Q: A leucine on one of the target's helices lies where a tyrosine, a phenylalanine and an isoleucine of the binder converge. The target is a ferredoxin family protein from the Bacteroidota/Chlorobiota group, and the binder is a 93-residue minibinder.

Target: MISGTVVVATEICKGCELCIASCPQDSLGLSSSINRKGYRFAQLIRDNCTGCTNCALVCPDSAITVYREKKTAKRVPQTVIASHAA

Starting binder: SSSFFFFFFRLIRRFLREFARIYRRIRRKRREGGEPDEEEIEELRKALHEFYTALRKGPKDKEVMREVVRLFKSVFSDEEILDLQGDVIRILN

The two are predicted to dock like this:
Amino acid sequence: MISGTVVVATEICKGCELCIASCPQDSLGLSSSINRKGYRFAQLIRDNCTGCTNCALVCPDSAITVYREKKTAKRVPQTVIASHAA
Amino acid sequence: SSSFFFFFFRLIRRFLREFARIYRRIRRKRREGGEPDEEEIEELRKALHEFYTALRKGPKDKEVMREVVRLFKSVFSDEEILDLQGDVIRILN
Repeated sequence: MISGTVVVATEICKGCELCIASCPQDSLGLSSSINRKGYRFAQLIRDNCTGCTNCALVCPDSAITVYREKKTAKRVPQTVIASHAA
Repeated sequence: SSSFFFFFFRLIRRFLREFARIYRRIRRKRREGGEPDEEEIEELRKALHEFYTALRKGPKDKEVMREVVRLFKSVFSDEEILDLQGDVIRILN
């Protein structure tokens, strides 16, 4: 069984929902609260992520890091949170 | 209507191909021990801006986003996808 998880840099997220639409497992949803800039942010709402990376590919703000776990695997991107032109 | 989606996906594919072309040129240069110049960095910044601006303005339903992901993966190799976020950060910083 392959599983994964997503970490969202919540203060970078602008709530565009592209990641939510891209997720084949419907693992993501919008928060009920807002970040300091006034945006609802994406977050995991189910424990069923497979680590497919679709959400990270479509995020205009590079706010999403995807980790995959299997018996011996380590998280692929660990410390990188990108900020680039949106 | 279906003609809007046809033009949207054509636009997305065009921006992805331009993004990939610029990224690959810079990636190859760095692998050879060089660094991109300011013009190349600005080209990459502009290509990313155009692609992600088009995504923000476009439809957001699941069928559309599934096709966007498919196009992304048809343009970039699996190896490139694994490296992409880290490479872009390094190039733009």

How much is known about this pair?

A: All structures and outcomes here come from computer modelling and have not been checked by measurement. That leucine is the target's Leu57. Mutations are always in the binder, and each variant is compared with the running best, initially the starting design.

Q: What does Tyr52His/Leu82Gln do?

A: It is predicted to bind much worse. In helix 2, Tyr52 lies against the target's Val58, Cys59 and Pro60 and hydrogen-bonds to the Leu57 backbone. Histidine keeps these contacts, while Gln82 in helix 4 only grazes the target. The binder shifts and its Lys62 leaves the target's Ala21, but the contacts hardly explain so large a drop.

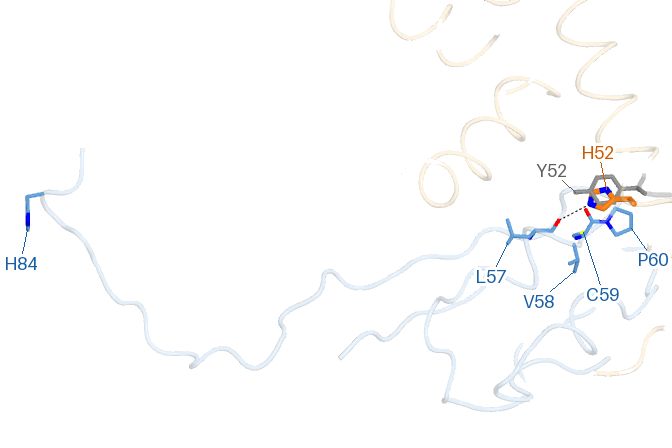
Tyr52His beside Leu57 through Pro60, with the old side chain gray, the new one orange and target residues blue. These views use one predicted model apiece and draw its polar contacts as dashes; the description keeps to bonds found in a majority of the models.

Q: And Ser3Pro/Tyr52His/Leu82Gln?

A: The modelled interaction again gets far weaker. Position 3, in helix 1, has no lasting target contact before or after. His52 now holds only the target's Pro60, suggesting that the smaller, more polar ring covers this patch less reliably.

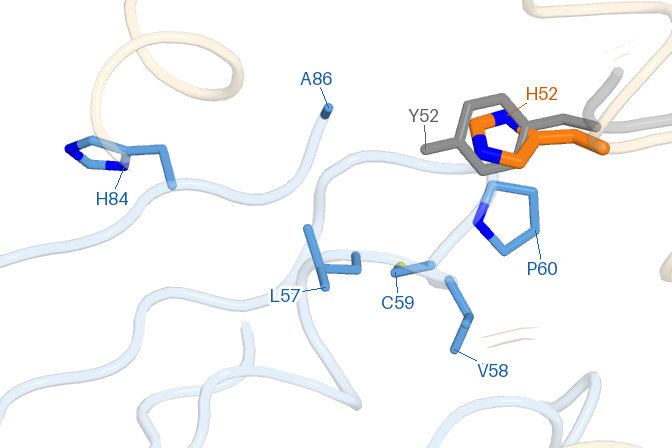
Tyr52His with the target's Leu57, Val58, Cys59 and Pro60.

Q: What about Arg56Ile/Lys60Phe/Lys62Leu?

A: This is predicted to be strongly deleterious. Arg56 in helix 2 and Lys62 in helix 3 give up their salt bridges to the target's Asp61 and Asp26. The loop residue Phe60 keeps the target's Leu18 and adds Glu17, but nonpolar contact probably cannot replace the charge pairing.

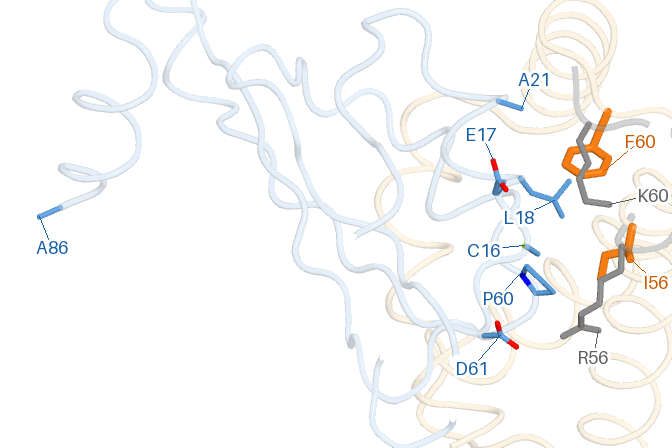
Lys60Phe and Arg56Ile near the target's Glu17, Leu18, Pro60 and Asp61.

Q: How does Asp61Ile/Gln85Gly/Ile89Val fare?

A: It is expected to be a far weaker binder, with no dependable placement on the target. The binder's loop residue Asp61 and helix 4 residue Gln85 start with only glancing contacts, and Ile89 rests on the target's Ala82. Glycine may loosen helix 4, but the cause is unclear.

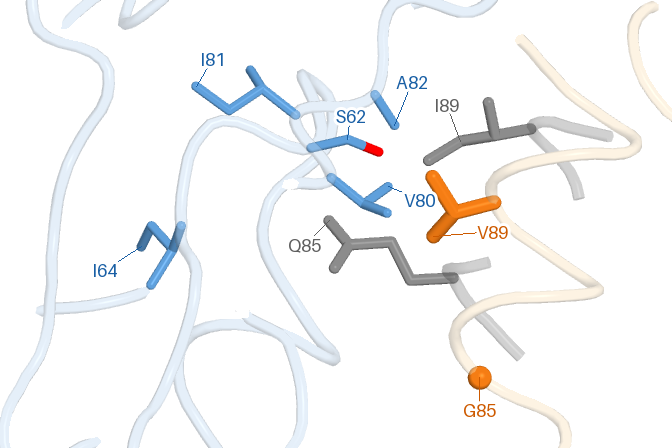
Gln85Gly and Ile89Val, overlaid on the earlier pose, near the target's Ile64, Val80 and Ala82.

Q: What follows from Val69His/Val88Leu/Ile89Met?

A: The set is predicted to be neutral and is not kept. In helix 3, His69 retains valine's contact with the target's Asn54, reaches Leu57 and hydrogen-bonds to Ser22. Neither Leu88 nor Met89 settles against the target. The binder shifts and its Lys73 loses a hydrogen bond to Asn54, so gains and losses may cancel.

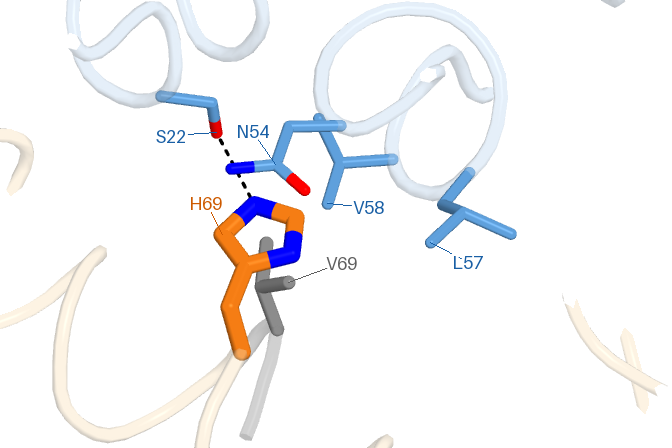
Val69His among the target's Ser22, Asn54, Leu57 and Val58.

Q: And Met65Val/Leu92His?

A: This pair is predicted to boost binding and becomes the running best. Val65 in helix 3 keeps methionine's contacts with the target's Leu18, Ala21 and Ser22, though not Val58. His92, near the chain end, remains peripheral. As the binder shifts, its Arg66 meets Ser22 and hydrogen-bonds to the backbone of Ala21 and Cys23. The shorter valine may let the helix settle closer, although neither mutation appears alone.

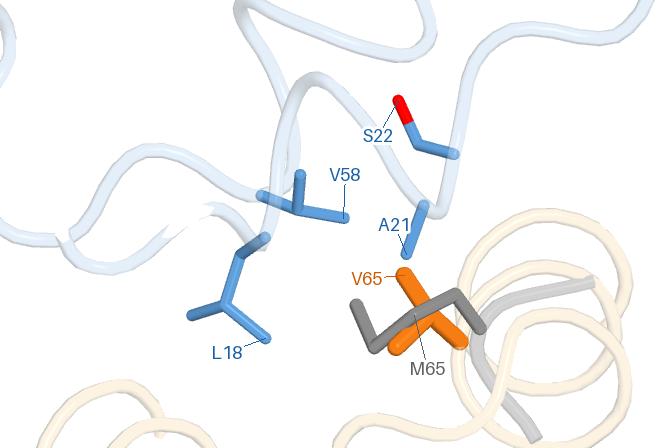
Met65Val facing the target's Leu18, Ala21, Ser22 and Val58.

Q: On that background, what does Ile81Arg/Ile89Gln do?

A: It is predicted to diminish binding sharply. Gln89 gains hydrogen bonds to the target's Ile64 backbone and Thr65, while position 81 in helix 4 trades Thr53 for Leu57. The binder's Lys73 loses Leu57 and its Arg66 loses Ser22. A charge beside that leucine may cost more than the new bonds return.

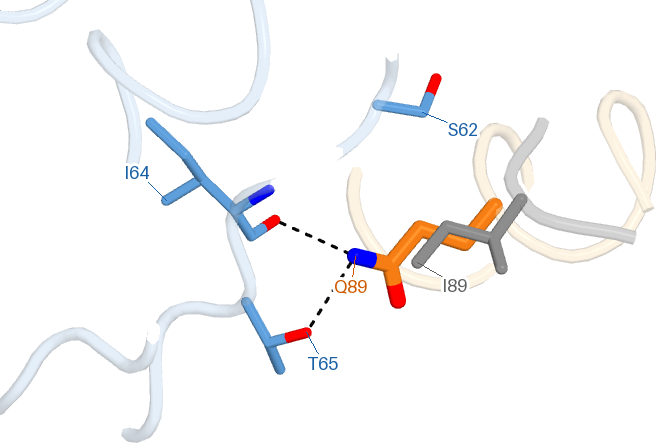
Ile89Gln beside the target's Ser62, Ile64 and Thr65.

Q: What about Tyr52His/Lys62Arg/Glu63Lys?

A: The modelled interaction gets weaker. Arg62 preserves the salt bridge to the target's Asp26, and neighbouring position 63 stays clear of the target. His52 loses the target's Val58 and the binder's Leu55 loses Leu18, so thinner nonpolar packing is a plausible cause.

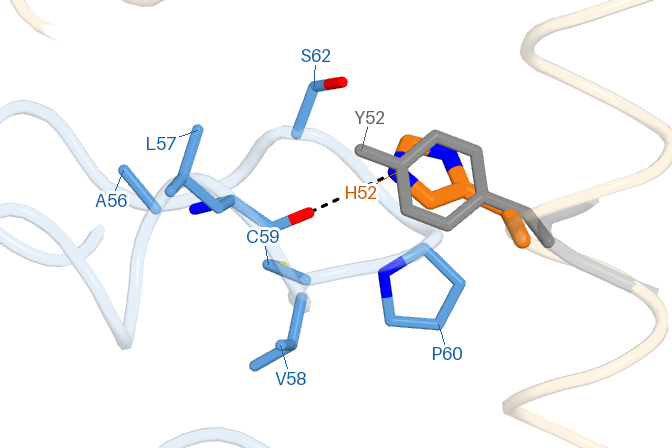
Tyr52His along the target's Leu57, Val58, Cys59 and Pro60.

Q: And Tyr52Asp/Lys62Tyr/Val65Phe?

A: It is predicted to bind far worse, and no reliable arrangement emerges. It puts a charge where the ring lay, removes a positive partner for the target's Asp26 and adds bulk facing Leu18, Ala21 and Ser22. Any of these could be responsible.

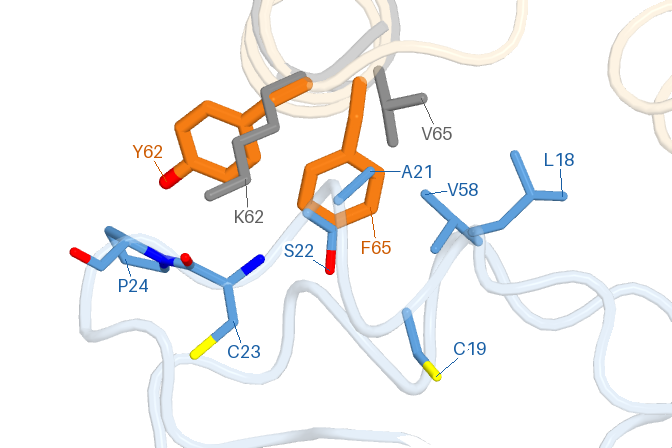
Val65Phe and Lys62Tyr, overlaid on the earlier pose, near the target's Leu18, Ala21 and Ser22.

Q: What happens with Arg56Lys/Val65Ser/Arg66Ser?

A: A much weaker binder is expected. Lys56 loses arginine's salt bridge to the target's Asp61 and its hydrogen bond to the Pro60 backbone. Ser66 is too short to maintain the bonds to Ala21, Cys23 and Asp26. Ser65 gains a bond to the Leu18 backbone but leaves Ser22, apparently too little compensation.

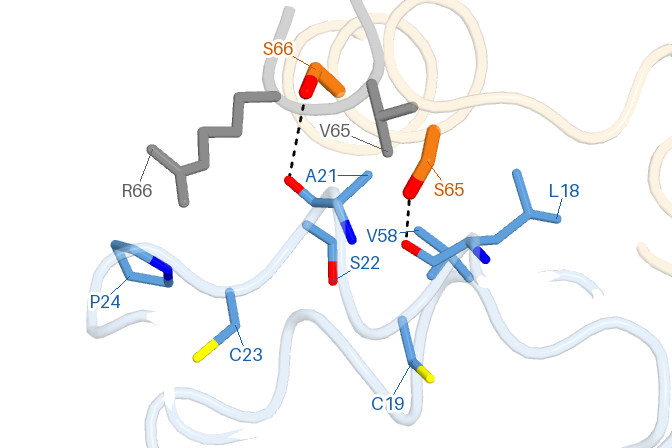
Val65Ser and Arg66Ser beside the target's Leu18, Ala21, Ser22 and Cys23.

Q: How about Leu55Phe/Arg66Gln?

A: The pair is predicted to be highly deleterious. Phe55 in helix 2 touches the target's Leu18 and Val58, as leucine does. Neutral Gln66 keeps the Ala21 hydrogen bond but loses Cys23 and the Asp26 salt bridge. The binder also shifts, parting its Arg56 from the target's Asp61, so charge pairing suffers at both acids.

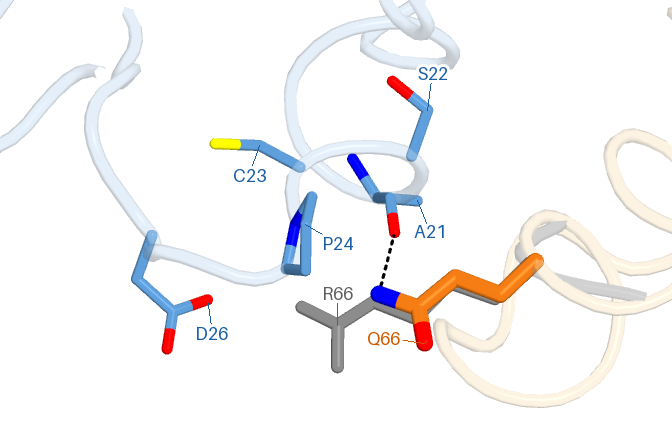
Arg66Gln near the target's Ala21, Ser22, Cys23 and Asp26.

Q: And Tyr52Thr/Ile81Val/Val88Ile?

A: The modelled interaction gets much weaker. Thr52 reaches only the target's Pro60, Val81 merely brushes Thr53 and Leu57, and Ile88 stays marginal. Shortening two packing residues probably leaves this surface poorly covered.

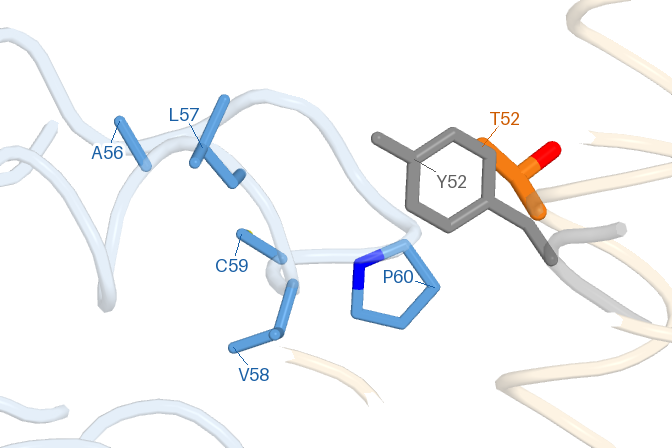
Tyr52Thr with the target's Leu57, Val58, Cys59 and Pro60.

Q: What does Leu55Asp/Leu82Trp do?

A: Binding is predicted to diminish greatly. In a shifted pose, Trp82 trades the target's Ile81 for Thr53, Val66, Tyr67 and Arg68. Asp55, however, almost lets go of Leu18 and Val58, nonpolar residues that are ill suited to a carboxylate.

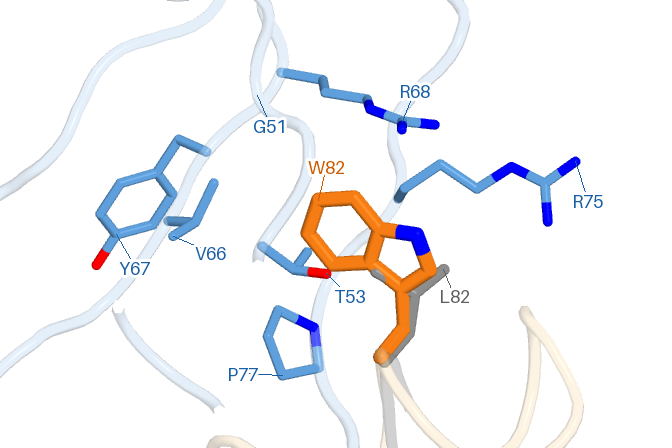
Leu82Trp, with the old binder overlaid on the new pose, near the target's Thr53, Val66, Tyr67 and Arg68.

Q: What about Val69Ile/Gln85Pro/Gly86Gln?

A: Predicted binding is essentially unchanged, so the running best stands. The larger Ile69 adds the target's Ser22 and Val58 to Asn54. Pro85 gives up glutamine's contact with Thr65 and its hydrogen bond to the Val66 backbone, and Gln86 stays off the target. The extra packing may offset those losses.

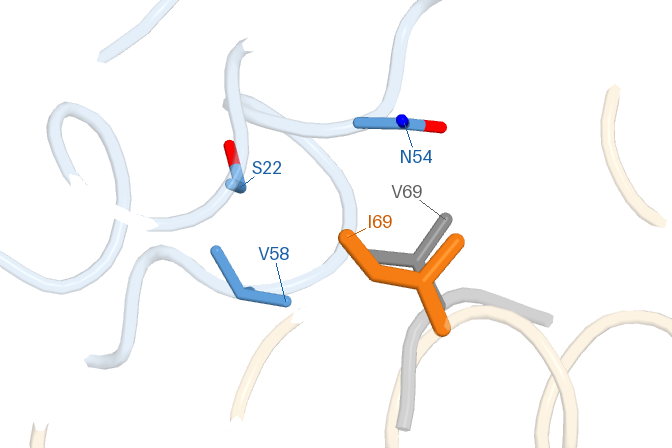
Val69Ile among the target's Ser22, Asn54 and Val58.

Q: And Tyr52His/Phe72Leu/Leu82Gln?

A: It is expected to be a much weaker binder. Leu72 in helix 3 still touches the target's Leu57, but His52 loses Val58 and Gln82 leaves the target's Ile81. The binder's Leu55 also loses Leu18, again suggesting eroded nonpolar packing.

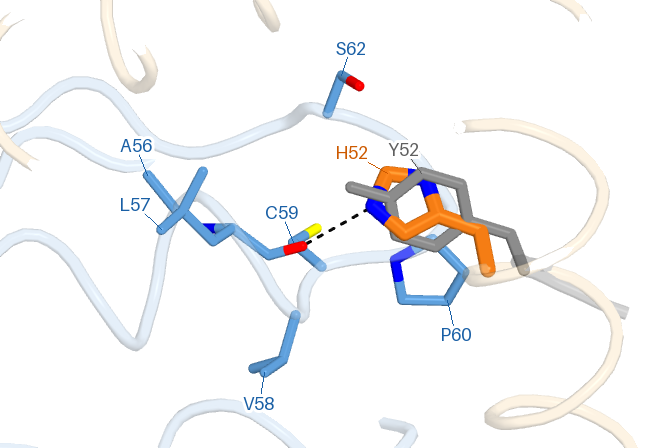
Tyr52His next to the target's Leu57, Val58, Cys59 and Pro60.

Q: How does Val65Ala/Phe72Tyr/Gln85Met compare?

A: It is predicted to bind considerably worse. Tyr72 stays on the target's Leu57 and Met85 joins it, but Ala65 no longer reaches Leu18. The binder shifts, its Leu55 also leaves Leu18, and its Tyr52 leaves Val58. Alanine may be too small here, or the added hydroxyl at 72 unwelcome.

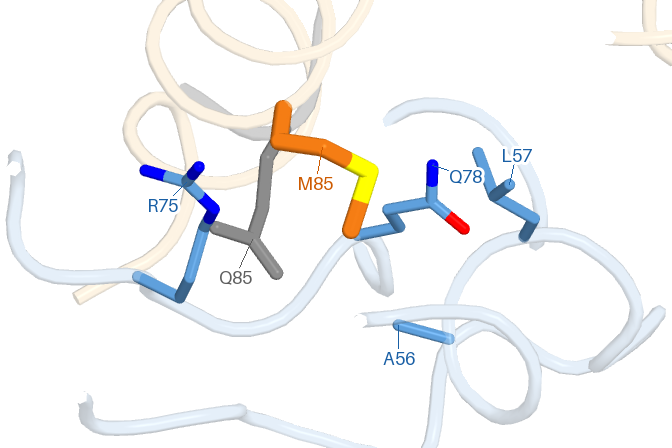
Gln85Met, with the old binder overlaid on the new pose, near the target's Ala56 and Leu57.

Q: What does Lys62Arg/Phe72Met/Gln85Leu do?

A: It is predicted to be beneficial and becomes the running best. Arg62 keeps the salt bridge to the target's Asp26, and Met72 stays on Leu57. Leu85 exchanges glutamine's contacts with Thr65 and Val66 for packing against Thr53, Ala56 and Leu57. Fuller nonpolar cover may outweigh a shift that costs the binder's Arg56 its Pro60 hydrogen bond and brings it near the target's positive Lys14. No variant separates these mutations.

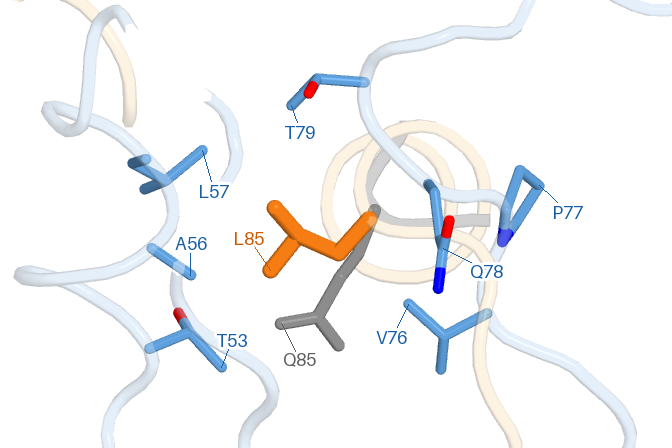
Gln85Leu, with the old binder overlaid on the new pose, against the target's Thr53, Ala56 and Leu57.

Q: Which design is best overall?

A: The one carrying Lys62Arg/Met65Val/Phe72Met/Gln85Leu/Leu92His. It is predicted to bind far better than the starting design, with a confidently modelled interface.

Final binder: SSSFFFFFFRLIRRFLREFARIYRRIRRKRREGGEPDEEEIEELRKALHEFYTALRKGPKDREVVREVVRLMKSVFSDEEILDLLGDVIRIHN

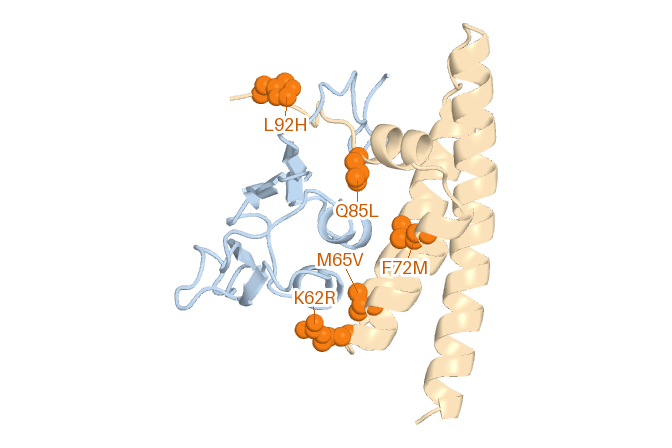
The final complex, with the target pale blue, the binder pale orange and side chains that differ from the start as orange spheres.

Q: What does this target want from a binder?

A: The predictions favor nonpolar cover of the target's Leu57 by the binder's Met72, Ile81 and Leu85, with Tyr52 spanning Leu57 through Pro60. The target's Leu18 suits medium-sized aliphatic partners, Leu55 and Val65. Around this core, they favor long positive side chains: Arg56 for the target's Asp61, Arg62 and Arg66 for Asp26, and Lys73 for hydrogen bonds to Asn54 and the Cys52 backbone. Position 69 appears more tolerant.

With the caution that mutations always come in groups, the predictions disfavor replacing Tyr52 with smaller polar residues, putting charge at 55 or 81, making 65 tiny or aromatic, and removing the arginines at 56 and 66.